# Side-chain replacements in a nanobody directed at a PadR-family regulator

A surface that mixes acidic, basic and nonpolar groups poses a problem of matching: a binder must cover the nonpolar patches while supplying partners for the polar groups it shields from water. Here that surface belonged to a PadR-family DNA-binding transcriptional regulator from Actinomycetes, and the binder was a nanobody (VHH). All structures and changes in binding were computed, and none was measured.

Target sequence: MDTPLREPTYLILTALAAEPLHGYGIIGEVSALSDGRVALRPGTLYGALDRLVDAGLVEVDREEVVDGRLRRYYRLSPSGDATLAAETERMRRNVEAATARLRRRAAARTGAHLAGGLA

Starting nanobody: EVQLVESGGGLVKPGGSLRLSCAASGFTFSDYIMAWFRQAPGKEREFVSAIMSPTFTYYADSVKGRFTISRDNAKNSLYLQMNSLRAEDTAVYYCARLKDDGIIIRDNNAYYWGQGTLVTVSS

Residues were numbered sequentially along each chain, not by an antibody scheme. All three binding loops, CDR1 to CDR3, met the target. Each step was made on, and compared with, the best design so far, called the working design.

## Contacts across the three loops

Step 1 combined T55A, Y58T and D101Y, which would probably compromise binding. In CDR2, binder Thr55 had hydrogen-bonded to target Asp50 and Arg72, and binder Tyr58 had covered target Val65 and Leu70. Asp101 of CDR3 had only grazed target Tyr24. The variant could not be placed reliably, leaving the responsible replacement unidentified.

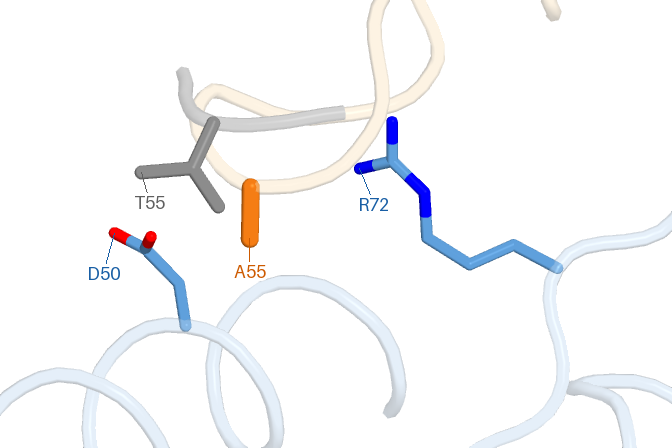
T55A beside target Asp50 and Arg72, with the old side chain gray, the new one orange and target residues blue. Dashes in these pictures mark polar contacts in a single prediction; the description keeps to bonds found in a majority of the models.

In step 2, the D31Q and S53R variant was predicted to lose affinity. Asp31 of CDR1 had rested against target Arg41 and hydrogen-bonded to Gly43 and Thr44, while Ser53 of CDR2 had met target Tyr46 and hydrogen-bonded to Asp50. Longer side chains may have crowded this helix, although no dependable arrangement emerged to show it.

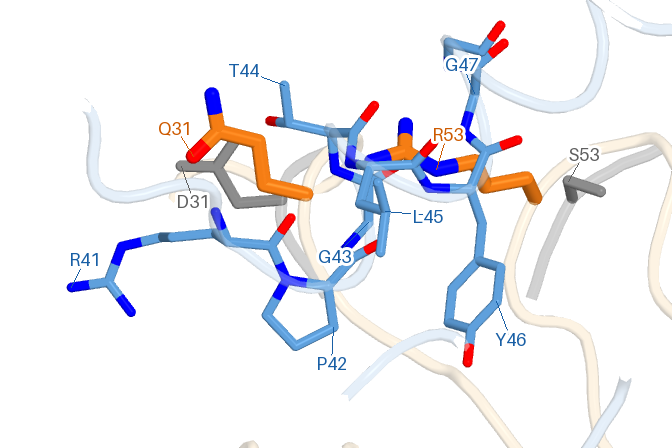
D31Q and S53R laid onto the earlier pose, along target residues Arg41 to Ala48.

Step 3 introduced D31Y and G102P, and the likely result was worse binding. A bulky ring replaced the binder's small acid beside target Arg41, and proline restricted the CDR3 backbone where glycine had skimmed target Tyr24 and Arg69. Either could have been costly, and the variant's position was uncertain.

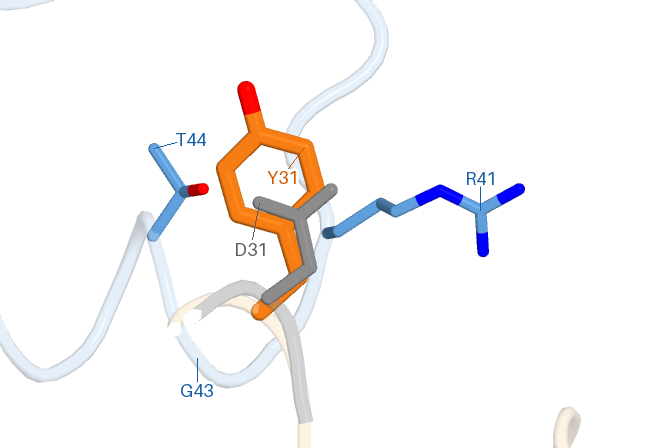
D31Y laid onto the earlier pose, near target Arg41, Gly43 and Thr44.

According to the model, D100N and I104Y in step 4 likely enhanced binding. Binder residue 100 gave up its salt bridge to target Arg41 and lay against Tyr24. Binder Tyr104, like the isoleucine before it, contacted target Arg69, whose flat cationic group may suit an aromatic ring. Binder Asp31 and Met52 gained contact with target Pro42, while CDR1 lost hydrogen bonds to target Thr44 and Arg41. Neither replacement could be credited alone, and both were carried forward.

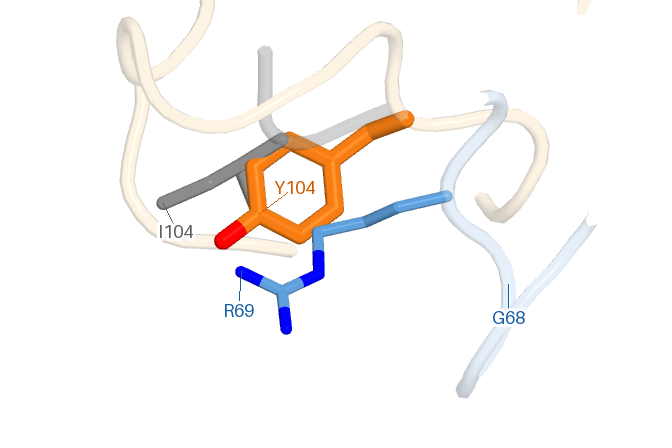
I104Y beside target Gly68 and Arg69.

## CDR2 against the target's strands

In step 5, Y58F was predicted to disfavor complex formation strongly. Binder Tyr58 had leaned on target Leu70, a contact that phenylalanine should also be able to make, yet the variant found no convincing placement. The result pointed to a role for the hydroxyl group that the contacts did not explain.

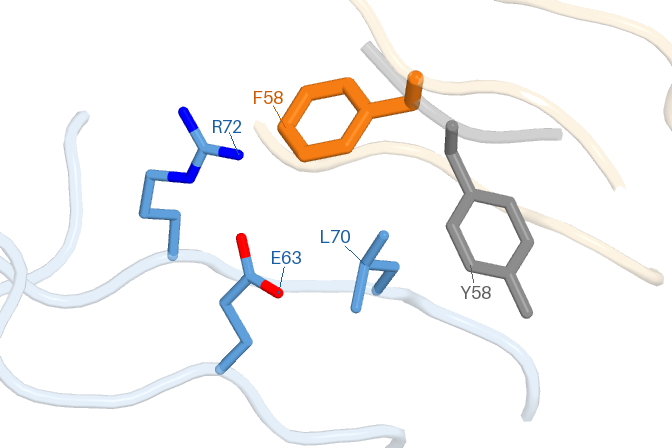
Y58F among target Glu63, Leu70 and Arg72.

For step 6, which paired Y58F with L98F, the prediction was a large loss of binding. Leu98 of CDR3 had made no lasting contact with the target, and the new complex was poorly defined. Because Y58F had been damaging alone, the step showed only that L98F did not rescue it.

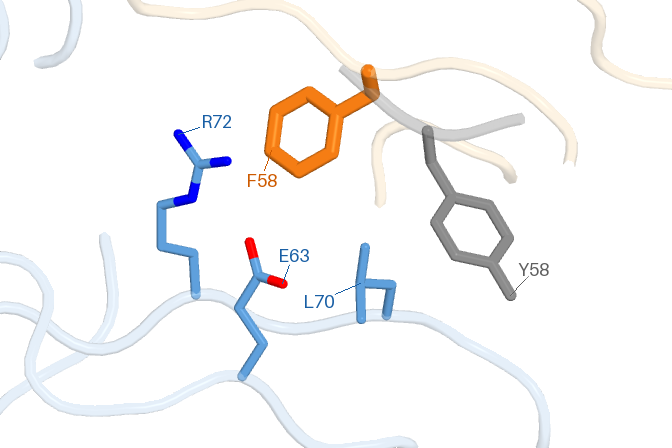
Y58F in the double variant, with target Glu63, Leu70 and Arg72.

Step 7 made T55M, F56H and D101G, which would probably compromise binding severely. Methionine removed the binder's hydroxyl beside target Asp50, histidine put a more polar ring where phenylalanine had met target Tyr46 and Arg72, and glycine deleted an acid that had been paired with target Arg69. With no trustworthy geometry for the variant, these remained only possible causes.

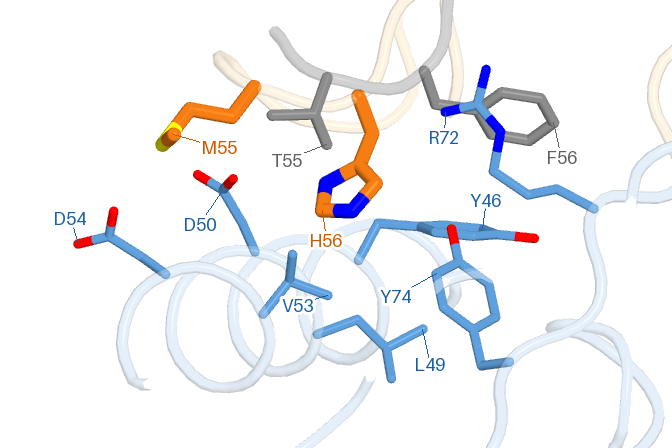
F56H and T55M near target Tyr46, Asp50, Val53, Arg72 and Tyr74.

## The outlying part of CDR3

In step 8, the N109D variant was expected to keep roughly the affinity of the working design. Binder residue 109 made no persistent target contact as either amide or acid, which probably explained the tolerance. Elsewhere, binder Asp31 lost contacts with target Pro42 and Gly43 at no evident cost. The replacement was not retained.

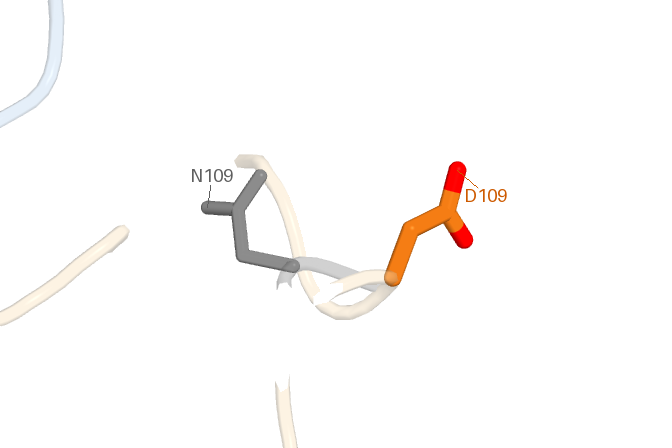
N109D with the old binder laid onto the new pose and no target residue close enough to draw.

## CDR2 beside the helical aspartates

Step 9 tested S53G, and the likely result was much worse binding. Binder Ser53 had hydrogen-bonded to target Asp50, and the glycine variant could not be positioned with confidence. Glycine lacks the hydroxyl and also loosens the backbone, so a missing bond, a less ordered loop or both may have been responsible.

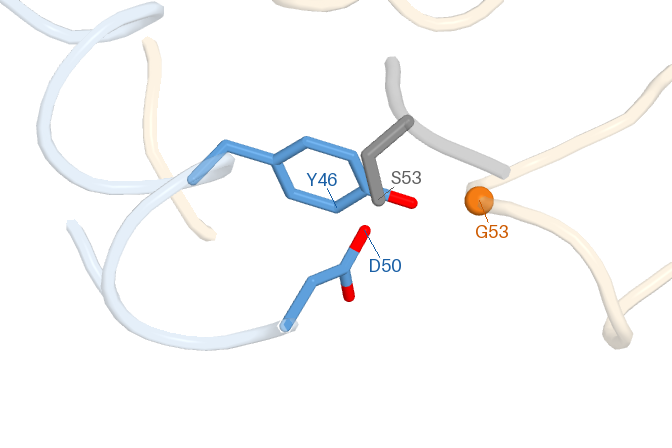
S53G beside target Tyr46 and Asp50.

The model indicated that P54K, in step 10, greatly enhanced binding. Binder Pro54 had only brushed target Asp50. Lysine formed a backbone hydrogen bond to that residue and a salt bridge to target Asp54. The gain plausibly had two sources: a backbone NH, which proline lacks, and a positive charge facing an acidic stretch of helix. Neighboring binder Thr55 gained contacts with target Asp50, Val53 and Tyr74, although binder Asp101 lost its salt bridge to target Arg69. P54K entered the working design.

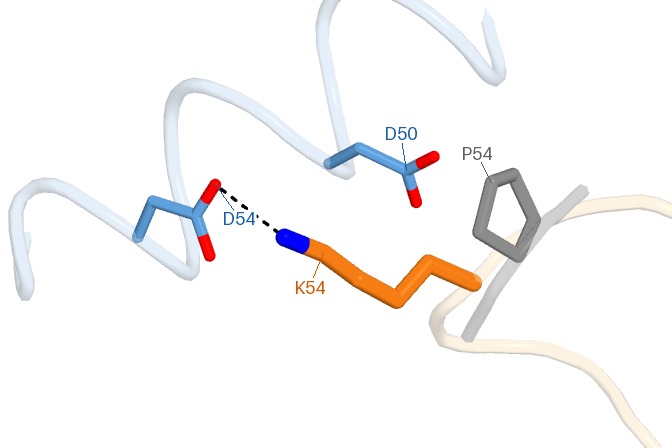
P54K beside target Asp50 and Asp54.

## The loops around the target's arginines

In step 11, D31N with Y104G was predicted to disfavor complex formation strongly. Binder Asp31 had by then formed a salt bridge with target Arg41, and binder Tyr104 had lain along target Arg69 and hydrogen-bonded to it. Removing both the charge and the ring presumably weakened the hold on these arginines, but no reliable complex was obtained and the two effects were not separated.

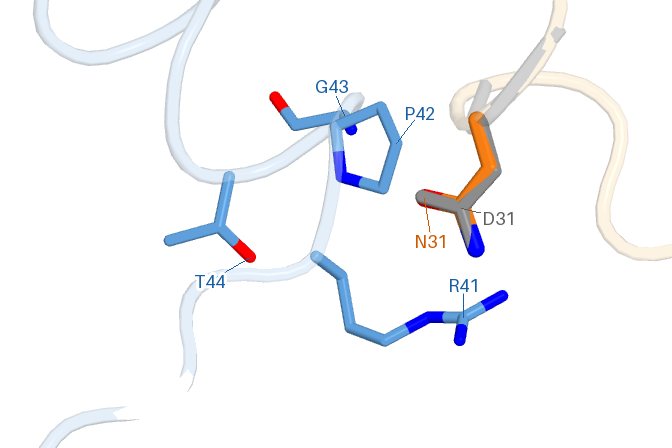
D31N laid onto the earlier pose, near target Arg41, Pro42, Gly43 and Thr44.

For S30T, T57W and N100D in step 12, the prediction was a gain in binding. Binder residue 30 stayed at the fringe of target Gly43, and binder Trp57 kept the backbone hydrogen bond that threonine had made to target Arg72. The clearest difference lay in CDR3, where the restored Asp100 formed a salt bridge with target Arg69, rather than its original partner Arg41, and Asp101 gained a hydrogen bond to target His22. These bonds may have contributed, but no replacement was isolated. All three were carried forward.

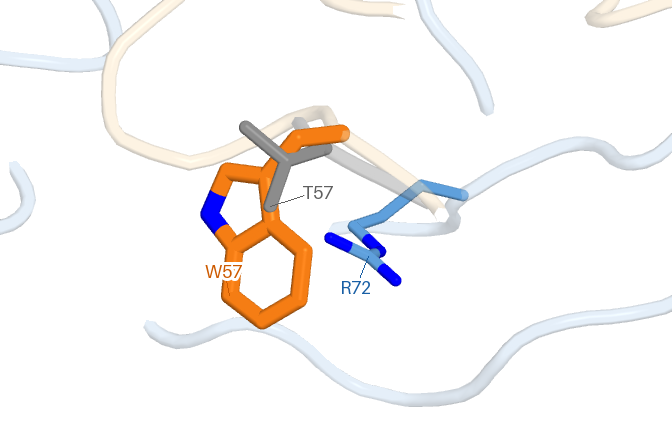
T57W beside target Arg72.

## The hydroxyl side chains of CDR2

Step 13 introduced S53F, which would probably impair binding severely. Binder Ser53 had sat against target Tyr46 while hydrogen-bonding to Asp50. Phenylalanine could not supply that bond and was perhaps too large, and its binding geometry remained unresolved. Together with the glycine and arginine variants, this suggested a need for a small hydrogen-bond donor.

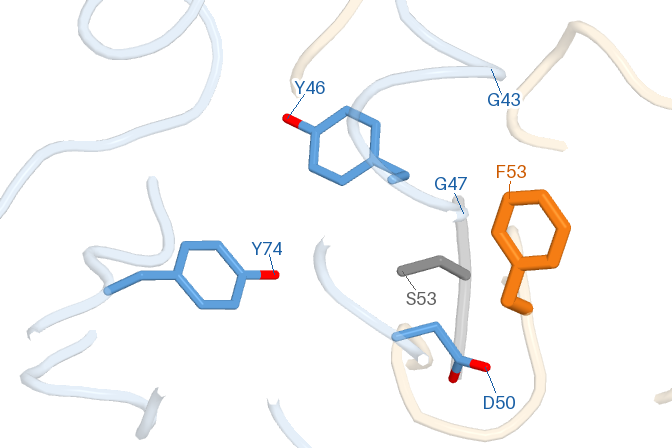
S53F among target Gly43, Tyr46, Gly47, Asp50 and Tyr74.

In step 14, the T55V variant was predicted to retain about the same affinity. Valine, similar in shape to threonine, gave up the binder's side-chain hydrogen bonds to target Asp50 and Tyr74. It kept the backbone bonds to target Asp50 and Arg72, added one to Tyr74, and extended its nonpolar contacts to Tyr46 and Leu49. The gains apparently offset the losses, and the working design kept Thr55.

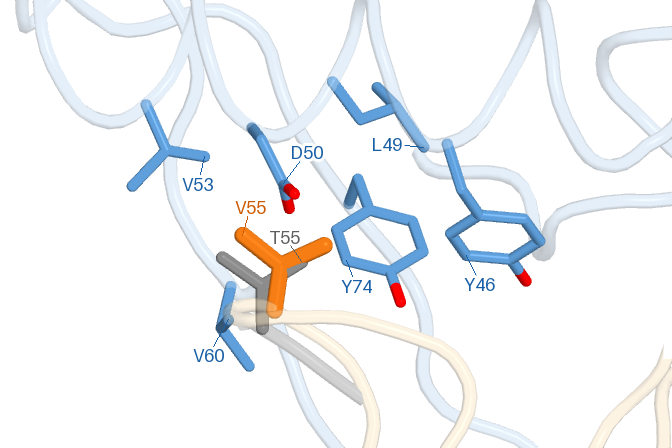
T55V among target Tyr46, Leu49, Asp50, Val53, Val60 and Tyr74.

## Charged side chains across the interface

Step 15 combined D31S and D101T, and the likely result was much worse binding. Binder Ser31 lost the aspartate's salt bridge to target Arg41 and its hydrogen bond to the Gly43 backbone, keeping only a glancing contact with Pro42. Binder Thr101 exchanged a hydrogen bond to target His22 for one to Tyr24. The loosening of CDR1 seemed the likelier cause, although both replacements removed a negative charge and neither was tested alone.

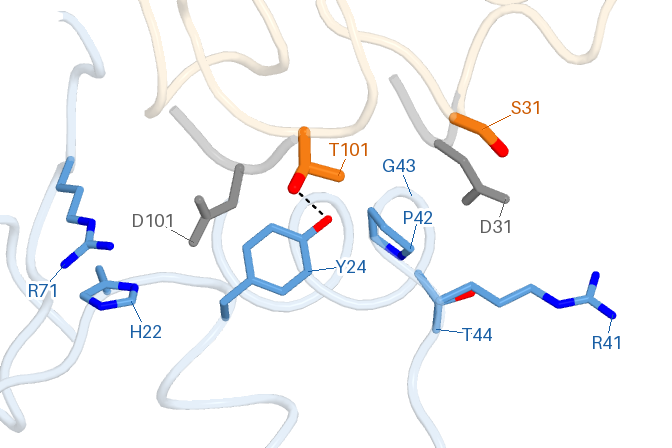
D101T and D31S near target His22, Tyr24, Arg41, Pro42 and Gly43.

According to the model, K54N and T55Y in step 16 greatly diminished binding. Binder Asn54 kept the backbone hydrogen bond to target Asp50 but could not form the salt bridge to target Asp54. Binder Tyr55 hydrogen-bonded to that same Asp54, while losing threonine's bonds to target Asp50 and Arg72. The missing charge, a ring too large for threonine's niche, or both could have accounted for the result, and neither replacement was kept.

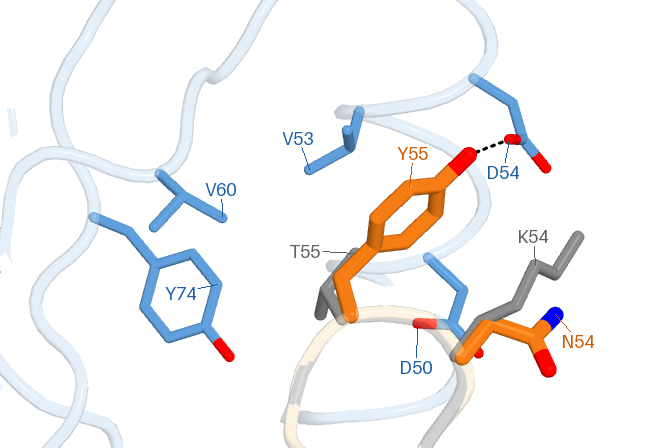
T55Y and K54N near target Asp50, Val53, Asp54, Val60 and Tyr74.

## The interface as a whole

The best design was that of step 12, which was predicted to bind far better than the starting nanobody. It carried S30T, P54K, T57W and I104Y, position 100 having returned to aspartate.

Final nanobody: EVQLVESGGGLVKPGGSLRLSCAASGFTFTDYIMAWFRQAPGKEREFVSAIMSKTFWYYADSVKGRFTISRDNAKNSLYLQMNSLRAEDTAVYYCARLKDDGIYIRDNNAYYWGQGTLVTVSS

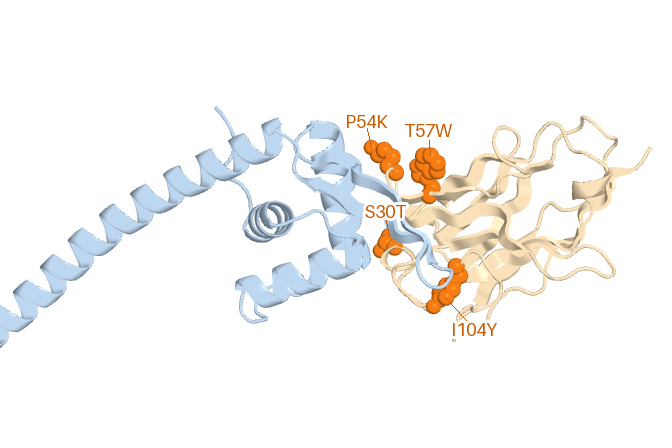
The final complex, with the target pale blue, the binder pale orange and side chains that differ from the start as orange spheres.

The predictions favored a CDR2 fitted closely to the target's acidic helix and adjacent strands. The firmest evidence, from single replacements, supported a small hydroxyl at binder position 53 for target Asp50, lysine rather than proline at binder position 54 for target Asp50 and Asp54, a compact branched threonine or valine at binder position 55, and tyrosine at binder position 58. Binder Met52 and Phe56 supplied nonpolar cover for target Tyr46.

Combined replacements gave weaker support for acids at binder positions 31 and 101, facing target Arg41 and His22, and for binder Tyr104 against target Arg69. Binder Asp100 also paired with that arginine, although replacements in both directions at position 100 accompanied predicted gains. Binder Ile103 and Ile105, which were never varied, made backbone hydrogen bonds to target Leu70 and Gly68.

On the binder, the predictions argued against glycine or a bulky residue at position 53 and against removing the hydroxyl at 58. Less directly, they disfavored large side chains at 55 and loss of the charges at 31, 54 and 101.